# Sequence edits in a minibinder against SigD

The target was the ECF RNA polymerase sigma factor SigD from Planctomycetia.

Target sequence: MDATQTRTLQTESARSRAELARNWVKVQPSLMAFVVASTPQFSDAEDLLQDVAAEIAIRYDEYDNSRPFLPWALWIAKIKIADFYRGKRRDRVLFMGEAMDALADACSRVQQLMTEERDLLEYCLDQLTERSRRLLGLRYSDDLKPKQIADELGTSMGSVRVTLSRIRTTLMDCVQKRAAGEANVGN

Starting binder sequence: MSEEEVIIAFIDKLLKNFDNNVKDSSSLSLLFSVRRLVRGFVKEYVIDKEKAKEYIDYLDRKLRE

Predicted complex (target, then binder):
């Protein structure tokens, strides 16, 4: 493969990975819930979700970007769930046939509501001080441990832990207040 | 099985699996995501009011822990 073809393939692969990552973030909670509800134990659900994610990545070039991503991802999940149960003698799966289809439809409908709830969290994050947002970014986006954050900010590890706990409470209270206010207004 | 019964069984299973297997408060994002999902089902479907309150109160408590 010549250098031009290699560069082109690498560029297309990078763009596809970015697009997949964006789509994955949007649907992962619904996919996880669907798989968890369809398996006997959480460890089975974790393994199966990894298989679903891998299958989605492998088959991503089959996904038609003009169609919604979640229905396609749920179709992949149903295949992997069927594979999980193939060759196993299981008396009852809580969601079989029509119940499975109803659950998949429910997950698709709820996804719009989850987008609205995501906007609430982002609004509440914007209400934090810049320092608080930076602290959350260091902890949850950069995956730094409290000691590393303390070193970067010139403070103690204990102070970082207390501050993170307070920020989490503030976010929860903000989300609860806005959800209640939004429900009253949106009546 | 009615639509409400399916959704309740789904939420019960989801929360039970998280409760049985969450060993530390490892993911703020995960708990917020589960809370968003459960609130979506409560809003979209006719769910017994006491049951819905139970689910949300449980998740709110977990987020504060």
């Amino acid at each position: 493969m010549d250098a031009t073809q290699t560069r082109t393939l690498q560029t297309e692969s990078a763009r596809s990975r970015a697009e997949l990552a964006r789509n994955w973030v949007k649907v992962q909670p619904s996919l996880m819930a669907f798989v968890v509800a369809s398996t006997p134990q959480f460890s089975d659900a974790e393994d199966l979700l990894q298989d679903v994610a891998a299958e989605i990545a492998i088959r991503y070039d089959e996904y038609d970007n003009s169609r919604p991503f979640l229905p396609w991802a749920l179709w992949i999940a149903k295949i992997k769930i069927a594979d999980f149960y193939r060759g196993k003698r299981r008396d009852r799966v809580l969601f079989m046939g029509e119940a499975m289809d109803a659950l998949a439809d429910a997950c698709s409908r709820v996804q719009q509501l989850m987008t609205e709830e995501r906007d609430l969290l982002e609004y509440c994050l914007d209400q934090l001080t810049e320092r608080s947002r930076r602290l959350l970014g260091l902890r949850y986006s950069d995956d730094l441990k409290p000691k590393q954050i303390a070193d970067e900010l010139g403070t103690s590890m204990g102070s970082v832990r207390v501050t993170l706990s307070r920020i989490r409470t503030t976010l929860m209270d903000c989300v609860q207040k806005r959800a209640a206010g939004e429900a009253n207004v949106g009546n | 099985m009615s639509e409400e019964e399916v959704i309740i069984a789904f939420i019960d299973k989801l929360l039970k699996n998280f409760d049985n297997n969450v060993k530390d408060s490892s993911s703020l994002s995960l708990l917020f995501s589960v809370r968003r999902l459960v609130r979506g089902f409560v809003k979209e479907y006719v769910i017994d009011k006491e049951k819905a309150k139970e689910y949300i109160d449980y998740l709110d408590r977990k987020l504060r822990e």

All structures and changes in binding were computed, not measured.

Round 1. The binder received histidine in place of Met1, at its N-terminus, and alanine in place of Arg35, in helix 2. Neither old residue had assignable contacts, because the starting binder could not be placed reliably on the target. The calculation disfavored the pair, and the placement stayed too uncertain to suggest why.

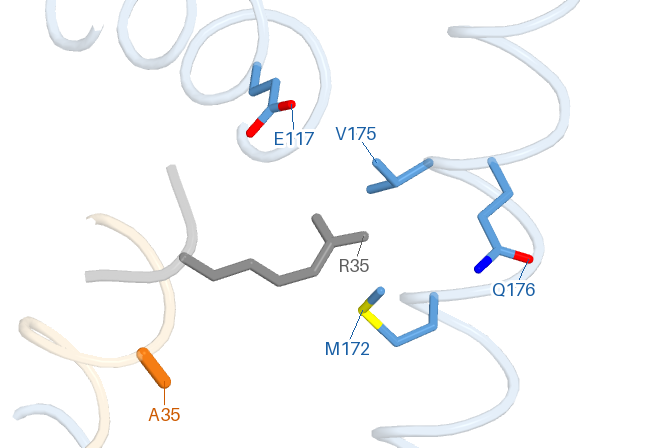
Alanine in place of Arg35 near target Glu117 and Met172, with the old side chain gray, the new one orange and target residues blue. Here and below, any dashes link polar atoms that lie close in one sampled model; a bond that most other predictions lack is treated as absent in the text.

Round 2. Helix 1 took tyrosine in place of Phe10 and threonine in place of Asn21, neither with known partners. By the score, the variant was inferior to the parent sequence. It too lacked a dependable binding geometry.

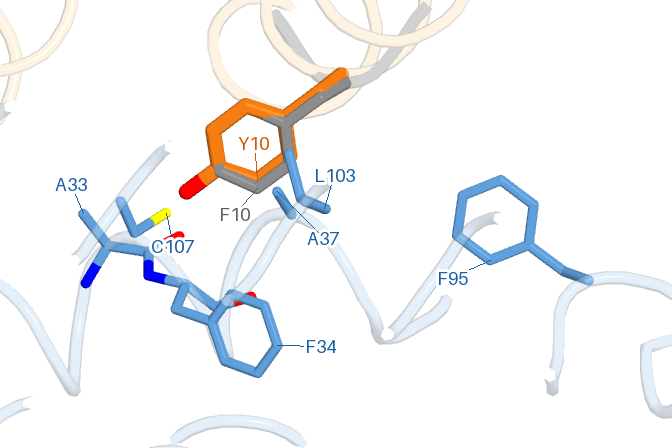
Tyrosine in place of Phe10, with target Ala33, Phe95 and Leu103.

Round 3. Valine in place of Phe41 (helix 2) was paired with asparagine in place of Arg64 (helix 3), again without known contacts. These edits were disfavored, no interpretable interface emerged, and the starting binder remained the parent sequence.

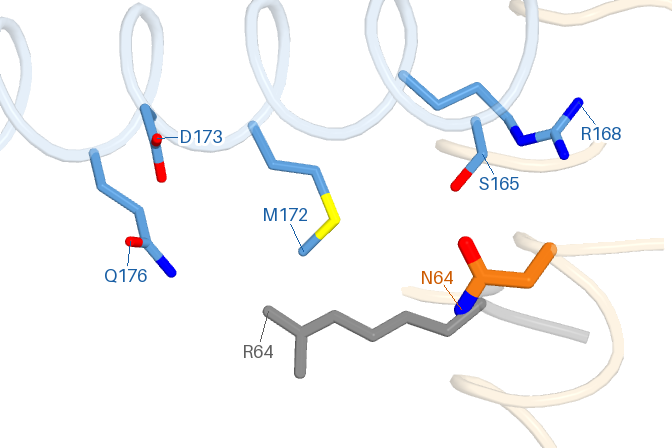
Asparagine in place of Arg64, with target Ser165, Met172 and Asp173.

Round 4. The edits were valine in place of Asn17 (helix 1) and aspartate in place of Ser33 (helix 2), whose contacts were likewise undefined. The calculation strongly favored the variant, which became the parent sequence. The binder now had a defined position, with Val17 against target Val36 and Phe42, and Asp33 against target Pro29. Valine plausibly suited that nonpolar patch, but this round could not apportion the gain.

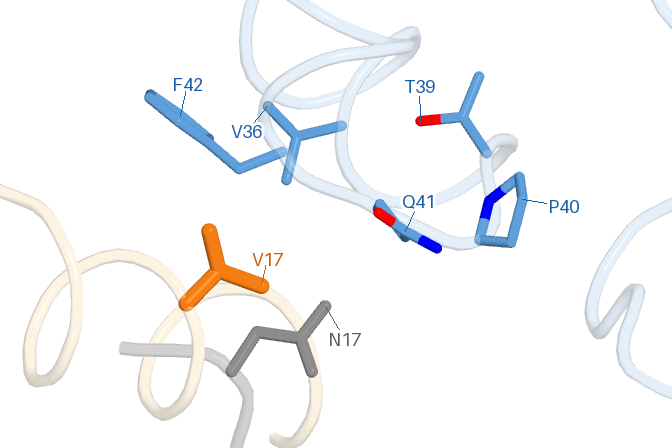
Valine in place of Asn17, with target Val36 and Phe42.

Round 5. Leucine was tried in place of Asp33, the helix 2 residue resting on target Pro29. The result was far inferior by the score, and aspartate stayed. With leucine the binder lost its reliable placement, suggesting that a carboxylate here helped to orient it.

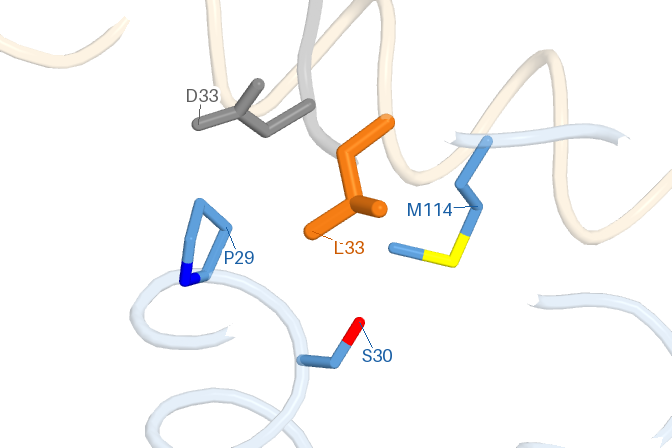
Leucine in place of Asp33, with target Pro29, Ser30 and Met114.

Round 6. Helix 1 received tryptophan in place of Val6, which touched target Leu103, and tyrosine in place of Phe10, which lay among target Ala33, Ala37, Phe95 and Leu103. The pair was heavily disfavored and was dropped. The placement again became uncertain, perhaps because this hydrophobic site could not accept the extra bulk, the hydroxyl, or both.

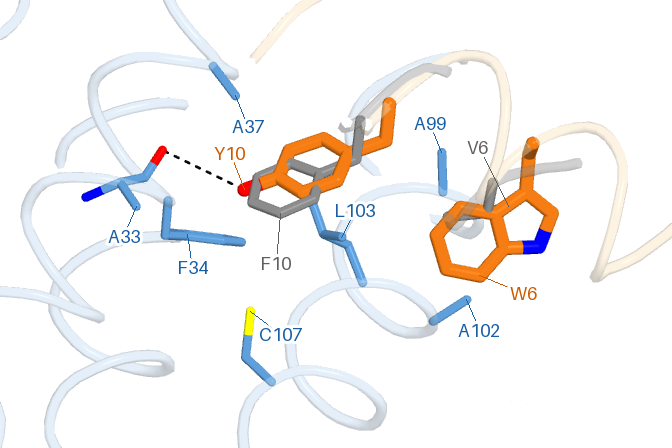
Tryptophan in place of Val6 and tyrosine in place of Phe10, with target Ala33, Ala37 and Leu103.

Round 7. Phenylalanine was put in place of Arg36 in helix 2. The arginine had lain against target Met114, Glu117 and Arg118 and hydrogen-bonded to the Met114 backbone. Favored by the calculation, the edit was kept. The ring met target Glu117, Leu121 and Val175, probably helping by adding nonpolar contact and removing repulsion from target Arg118. Elsewhere, the backbone of binder Arg64 gained a hydrogen bond to target Ser165.

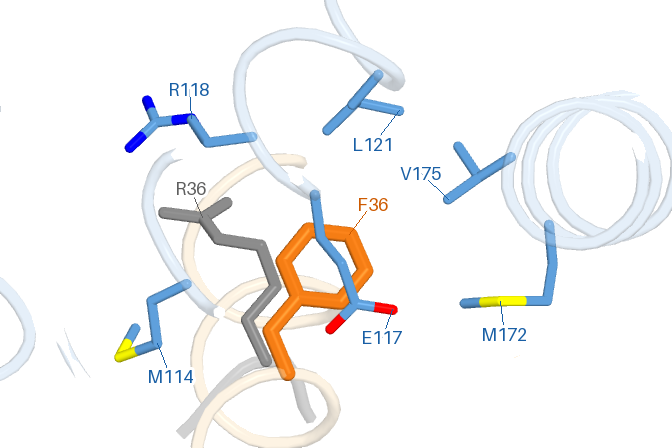
Phenylalanine in place of Arg36, with target Met114, Glu117, Arg118 and Leu121.

Round 8. The single edit was tryptophan in place of Phe10, then in contact with target Ala33, Ala37 and Leu103. It proved far inferior to the parent sequence. The indole kept those partners, reached target Phe34 and hydrogen-bonded to the Ala33 backbone, but binder Val6 and Ala9 both lost target Phe95. The larger ring may have wedged the neighboring part of helix 1 away.

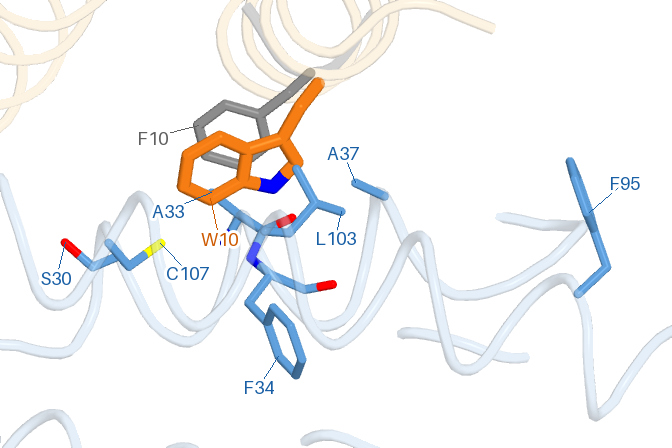
Tryptophan in place of Phe10, with target Ala33, Phe34, Phe95 and Leu103.

Round 9. This round combined glutamate in place of Lys16 (helix 1), alanine in place of Val34 (helix 2) and isoleucine in place of Leu63 (helix 3). Only Leu63 had persistent contacts, touching target Met172 and making a backbone hydrogen bond to target Arg168. The set was superior by the score and was carried forward. Contacts at the edited positions were unchanged and did not explain the gain, although elsewhere binder Ile7, Phe10 and Asp60 picked up target Ala106, Phe34 and Gln176, respectively.

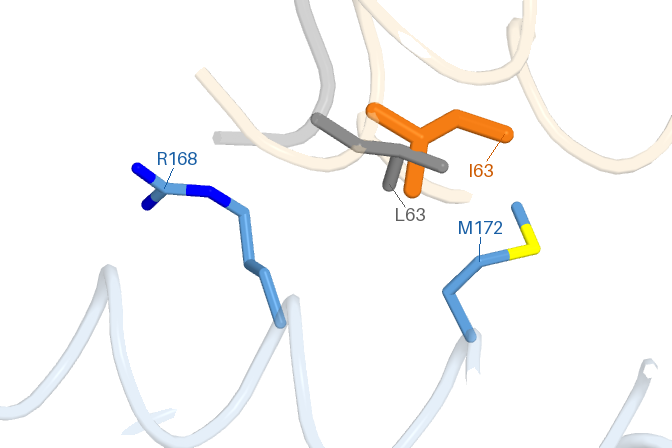
Isoleucine in place of Leu63, with target Arg168 and Met172.

Round 10. Helix 1 took isoleucine in place of Val6, which contacted target Ala102 and Leu103, and asparagine in place of Val17, which contacted target Val36 and Phe42. The calculation was essentially indifferent, and the parent sequence stood. Ile6 touched target Ala99, while Asn17 traded Phe42 for hydrogen bonds to the target backbone at Val36 and Thr39. Tolerance of the original asparagine hinted that Asp33 had mattered more in round 4.

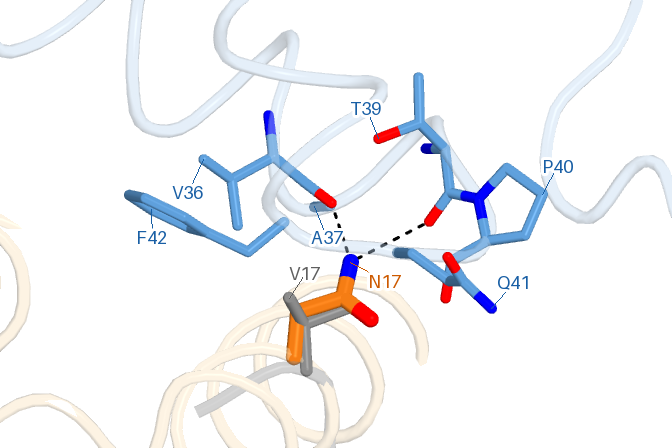
Asparagine in place of Val17, with target Val36, Thr39 and Phe42.

Round 11. Leucine in place of Phe10 accompanied two helix 2 edits, tryptophan in place of Ser26 and glutamate in place of Ser29. Phe10 had touched target Ala33, Phe34, Ala37, Phe95 and Leu103; Ser26 grazed target Tyr140, and Ser29 hydrogen-bonded to target Arg118. The combination was disfavored and set aside. Leu10 retained only Leu103, Trp26 still only brushed Tyr140, and Glu29 lay against Arg118 but near target Glu122. An underfilled pocket and repulsion between carboxylates were both plausible causes.

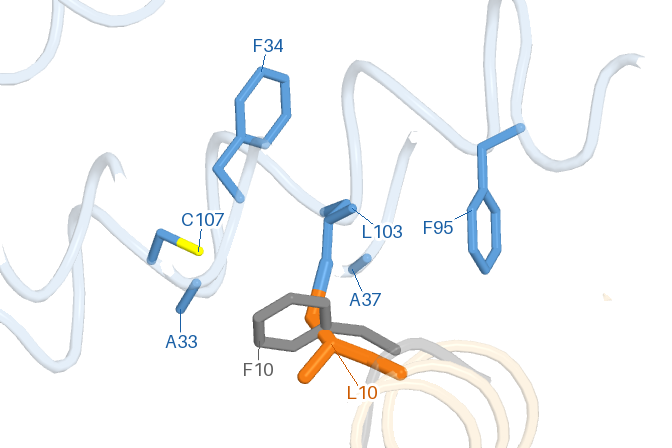
Leucine in place of Phe10, with target Ala33, Phe34, Phe95 and Leu103.

Round 12. Alanine went in place of Gly40, a helix 2 residue that scarcely reached target Val110 and Leu113, and leucine in place of Val46, a loop residue without a lasting partner. The variant was superior by the score and became the parent sequence. Ala40 settled against Val110 and Leu113, Leu46 reached target Ala106 and Arg109, and binder Lys43 formed a salt bridge with target Glu117. Either modest enlargement could have filled a gap, and alanine may also have steadied the helix.

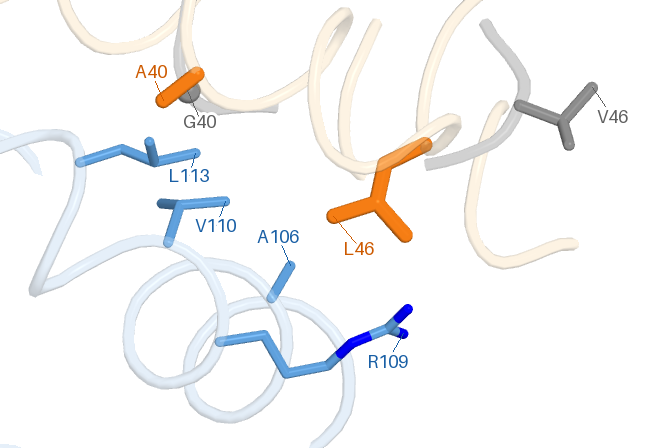
Alanine in place of Gly40 and leucine in place of Val46, with target Ala106, Arg109, Val110 and Leu113.

Round 13. The edits were asparagine in place of Lys13 (helix 1), glycine in place of Ser26 and tyrosine in place of Arg35 (both helix 2). Lys13 had rested on target Ala37 and Leu94, and Arg35 on target Met172, while Ser26 made only glancing contacts. The calculation disfavored the set, and none was kept. Asn13 hydrogen-bonded to the Ala37 backbone but lost Leu94, Gly26 had no regular partner, and Tyr35 kept Met172. Shorter reach at position 13 or a helix loosened by glycine might have been responsible.

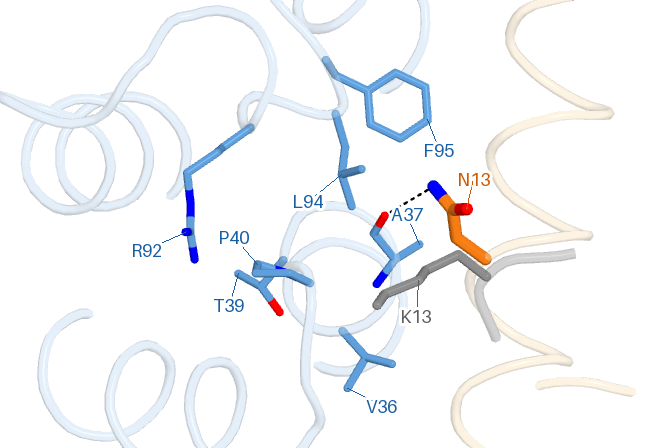
Asparagine in place of Lys13, with target Ala37 and Leu94.

Round 14. Helix 1 received glutamate in place of Ala9, which sat on target Phe95, and alanine in place of Leu14, which covered target Ala33, Val36 and Ala37. This pair was inferior to the parent sequence. Both new side chains only skimmed the target, so lost hydrophobic contact was the likely cost.

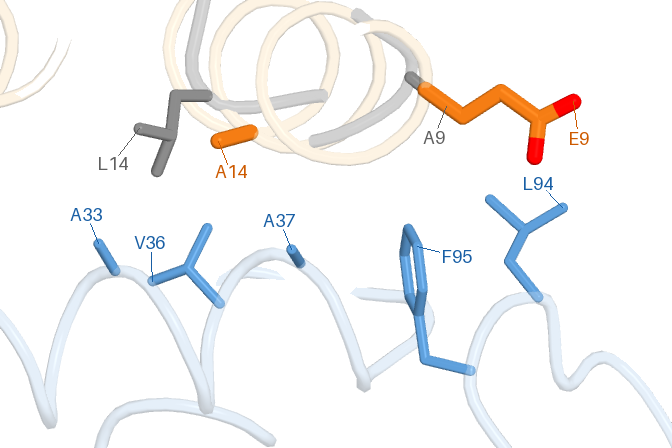
Glutamate in place of Ala9 and alanine in place of Leu14, with target Val36, Ala37 and Phe95.

Round 15. Helix 2 took lysine in place of Leu28, which touched target Tyr140 and Arg168, and valine in place of Phe32, which touched target Leu121, Leu171 and Met172. Disfavored by the calculation, the variant was discarded. Lys28 brought its positive charge near target Arg139, and Val32 appeared too short to reach the nonpolar patch. Either could have weakened predicted binding.

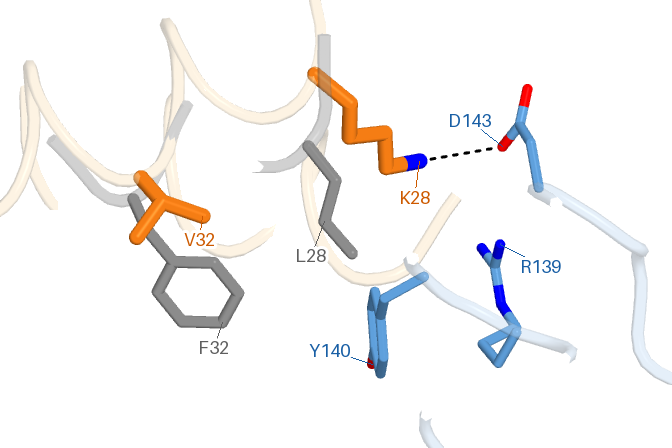
Lysine in place of Leu28 and valine in place of Phe32, with target Arg139, Tyr140 and Asp143 and the old binder overlaid on the new pose.

Round 16. Valine was placed in a loop in place of Asp24, which lightly touched target Phe42 and Tyr140, along with tyrosine in place of Glu44 (helix 2), which lay on target Val110 and Leu113. The variant was about level by the score and was not adopted. Val24 engaged target Arg139 and Tyr140, and Tyr44 kept the glutamate's partners. Binder Arg39 and Lys43 lost contacts with target Glu117, possibly offsetting the gains.

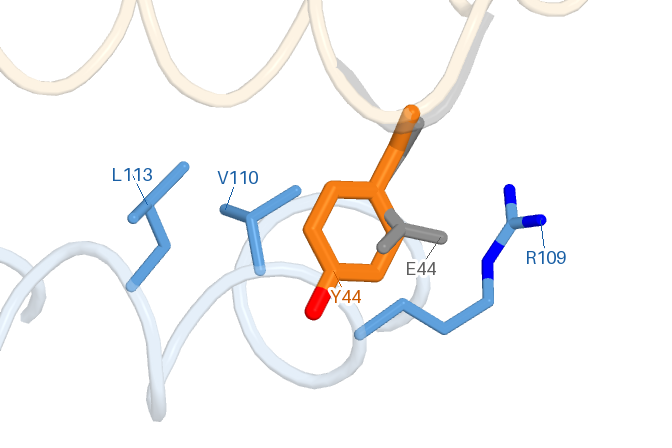
Tyrosine in place of Glu44, with target Arg109, Val110 and Leu113.

Round 17. Valine in place of Leu37 and arginine in place of Lys43 (both helix 2) were combined with glutamate in place of Ile63 (helix 3). Leu37 had contacted target Met114; Lys43, target Leu113 and Glu117; and Ile63, target Arg168 and Met172. The calculation strongly disfavored the set. The binder shifted, Val37 merely grazed target Ser30, Arg43 kept only the Glu117 salt bridge, and Glu63 disengaged. Loss of nonpolar contact at any of these positions could have contributed.

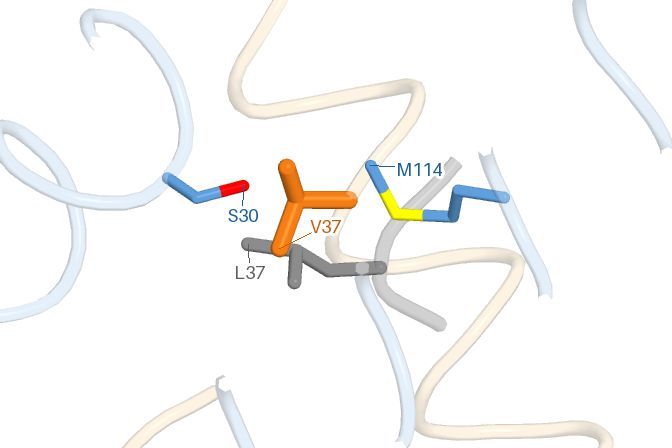
Valine in place of Leu37, with target Ser30 and Met114 and the old binder overlaid on the new pose.

The best design came from round 12 and carried the edits that introduced Glu16, Val17, Asp33, Ala34, Phe36, Ala40, Leu46 and Ile63. It was far superior to the start by the score, with a confidently predicted interface.

Final binder sequence: MSEEEVIIAFIDKLLEVFDNNVKDSSSLSLLFDARFLVRAFVKEYLIDKEKAKEYIDYLDRKIRE

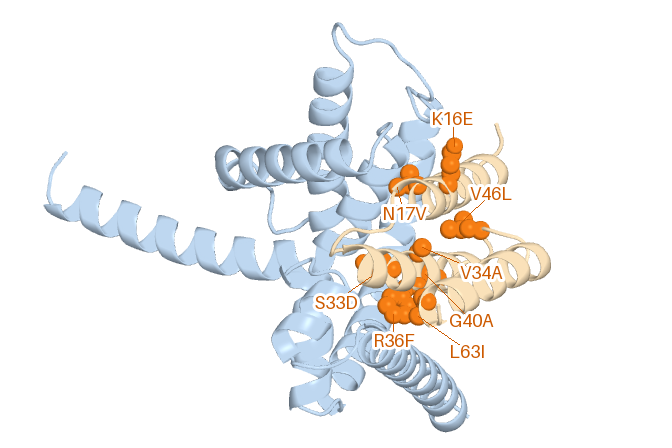
The final complex, with the target pale blue, the binder pale orange and side chains that differ from the start as orange spheres.

The predictions favored a largely hydrophobic face across binder helices 1 and 2. Helix 1 was best served by phenylalanine at position 10, among target Ala33, Ala37, Phe95 and Leu103, flanked by nonpolar Val6, Ala9 and Leu14; position 17 appeared more tolerant. In helix 2, the favored designs had aromatic Phe32 and Phe36 near target Leu121, Leu28 on target Tyr140, Leu37 on target Met114 and a small Ala40 against target Val110 and Leu113, followed by Leu46 in the loop. Charges complemented the target, with binder Asp33 paired to target Arg118, and binder Arg39 and Lys43 to target Glu117. From helix 3, Ile63 and Arg64 covered target Met172.

The predictions argued most directly against leucine at binder position 33 and tryptophan at position 10. Less certainly, because the edits were combined, they also discouraged tyrosine or leucine at position 10, shortening or charging the nonpolar contact residues, and placing like charges beside target Glu122 or Arg139.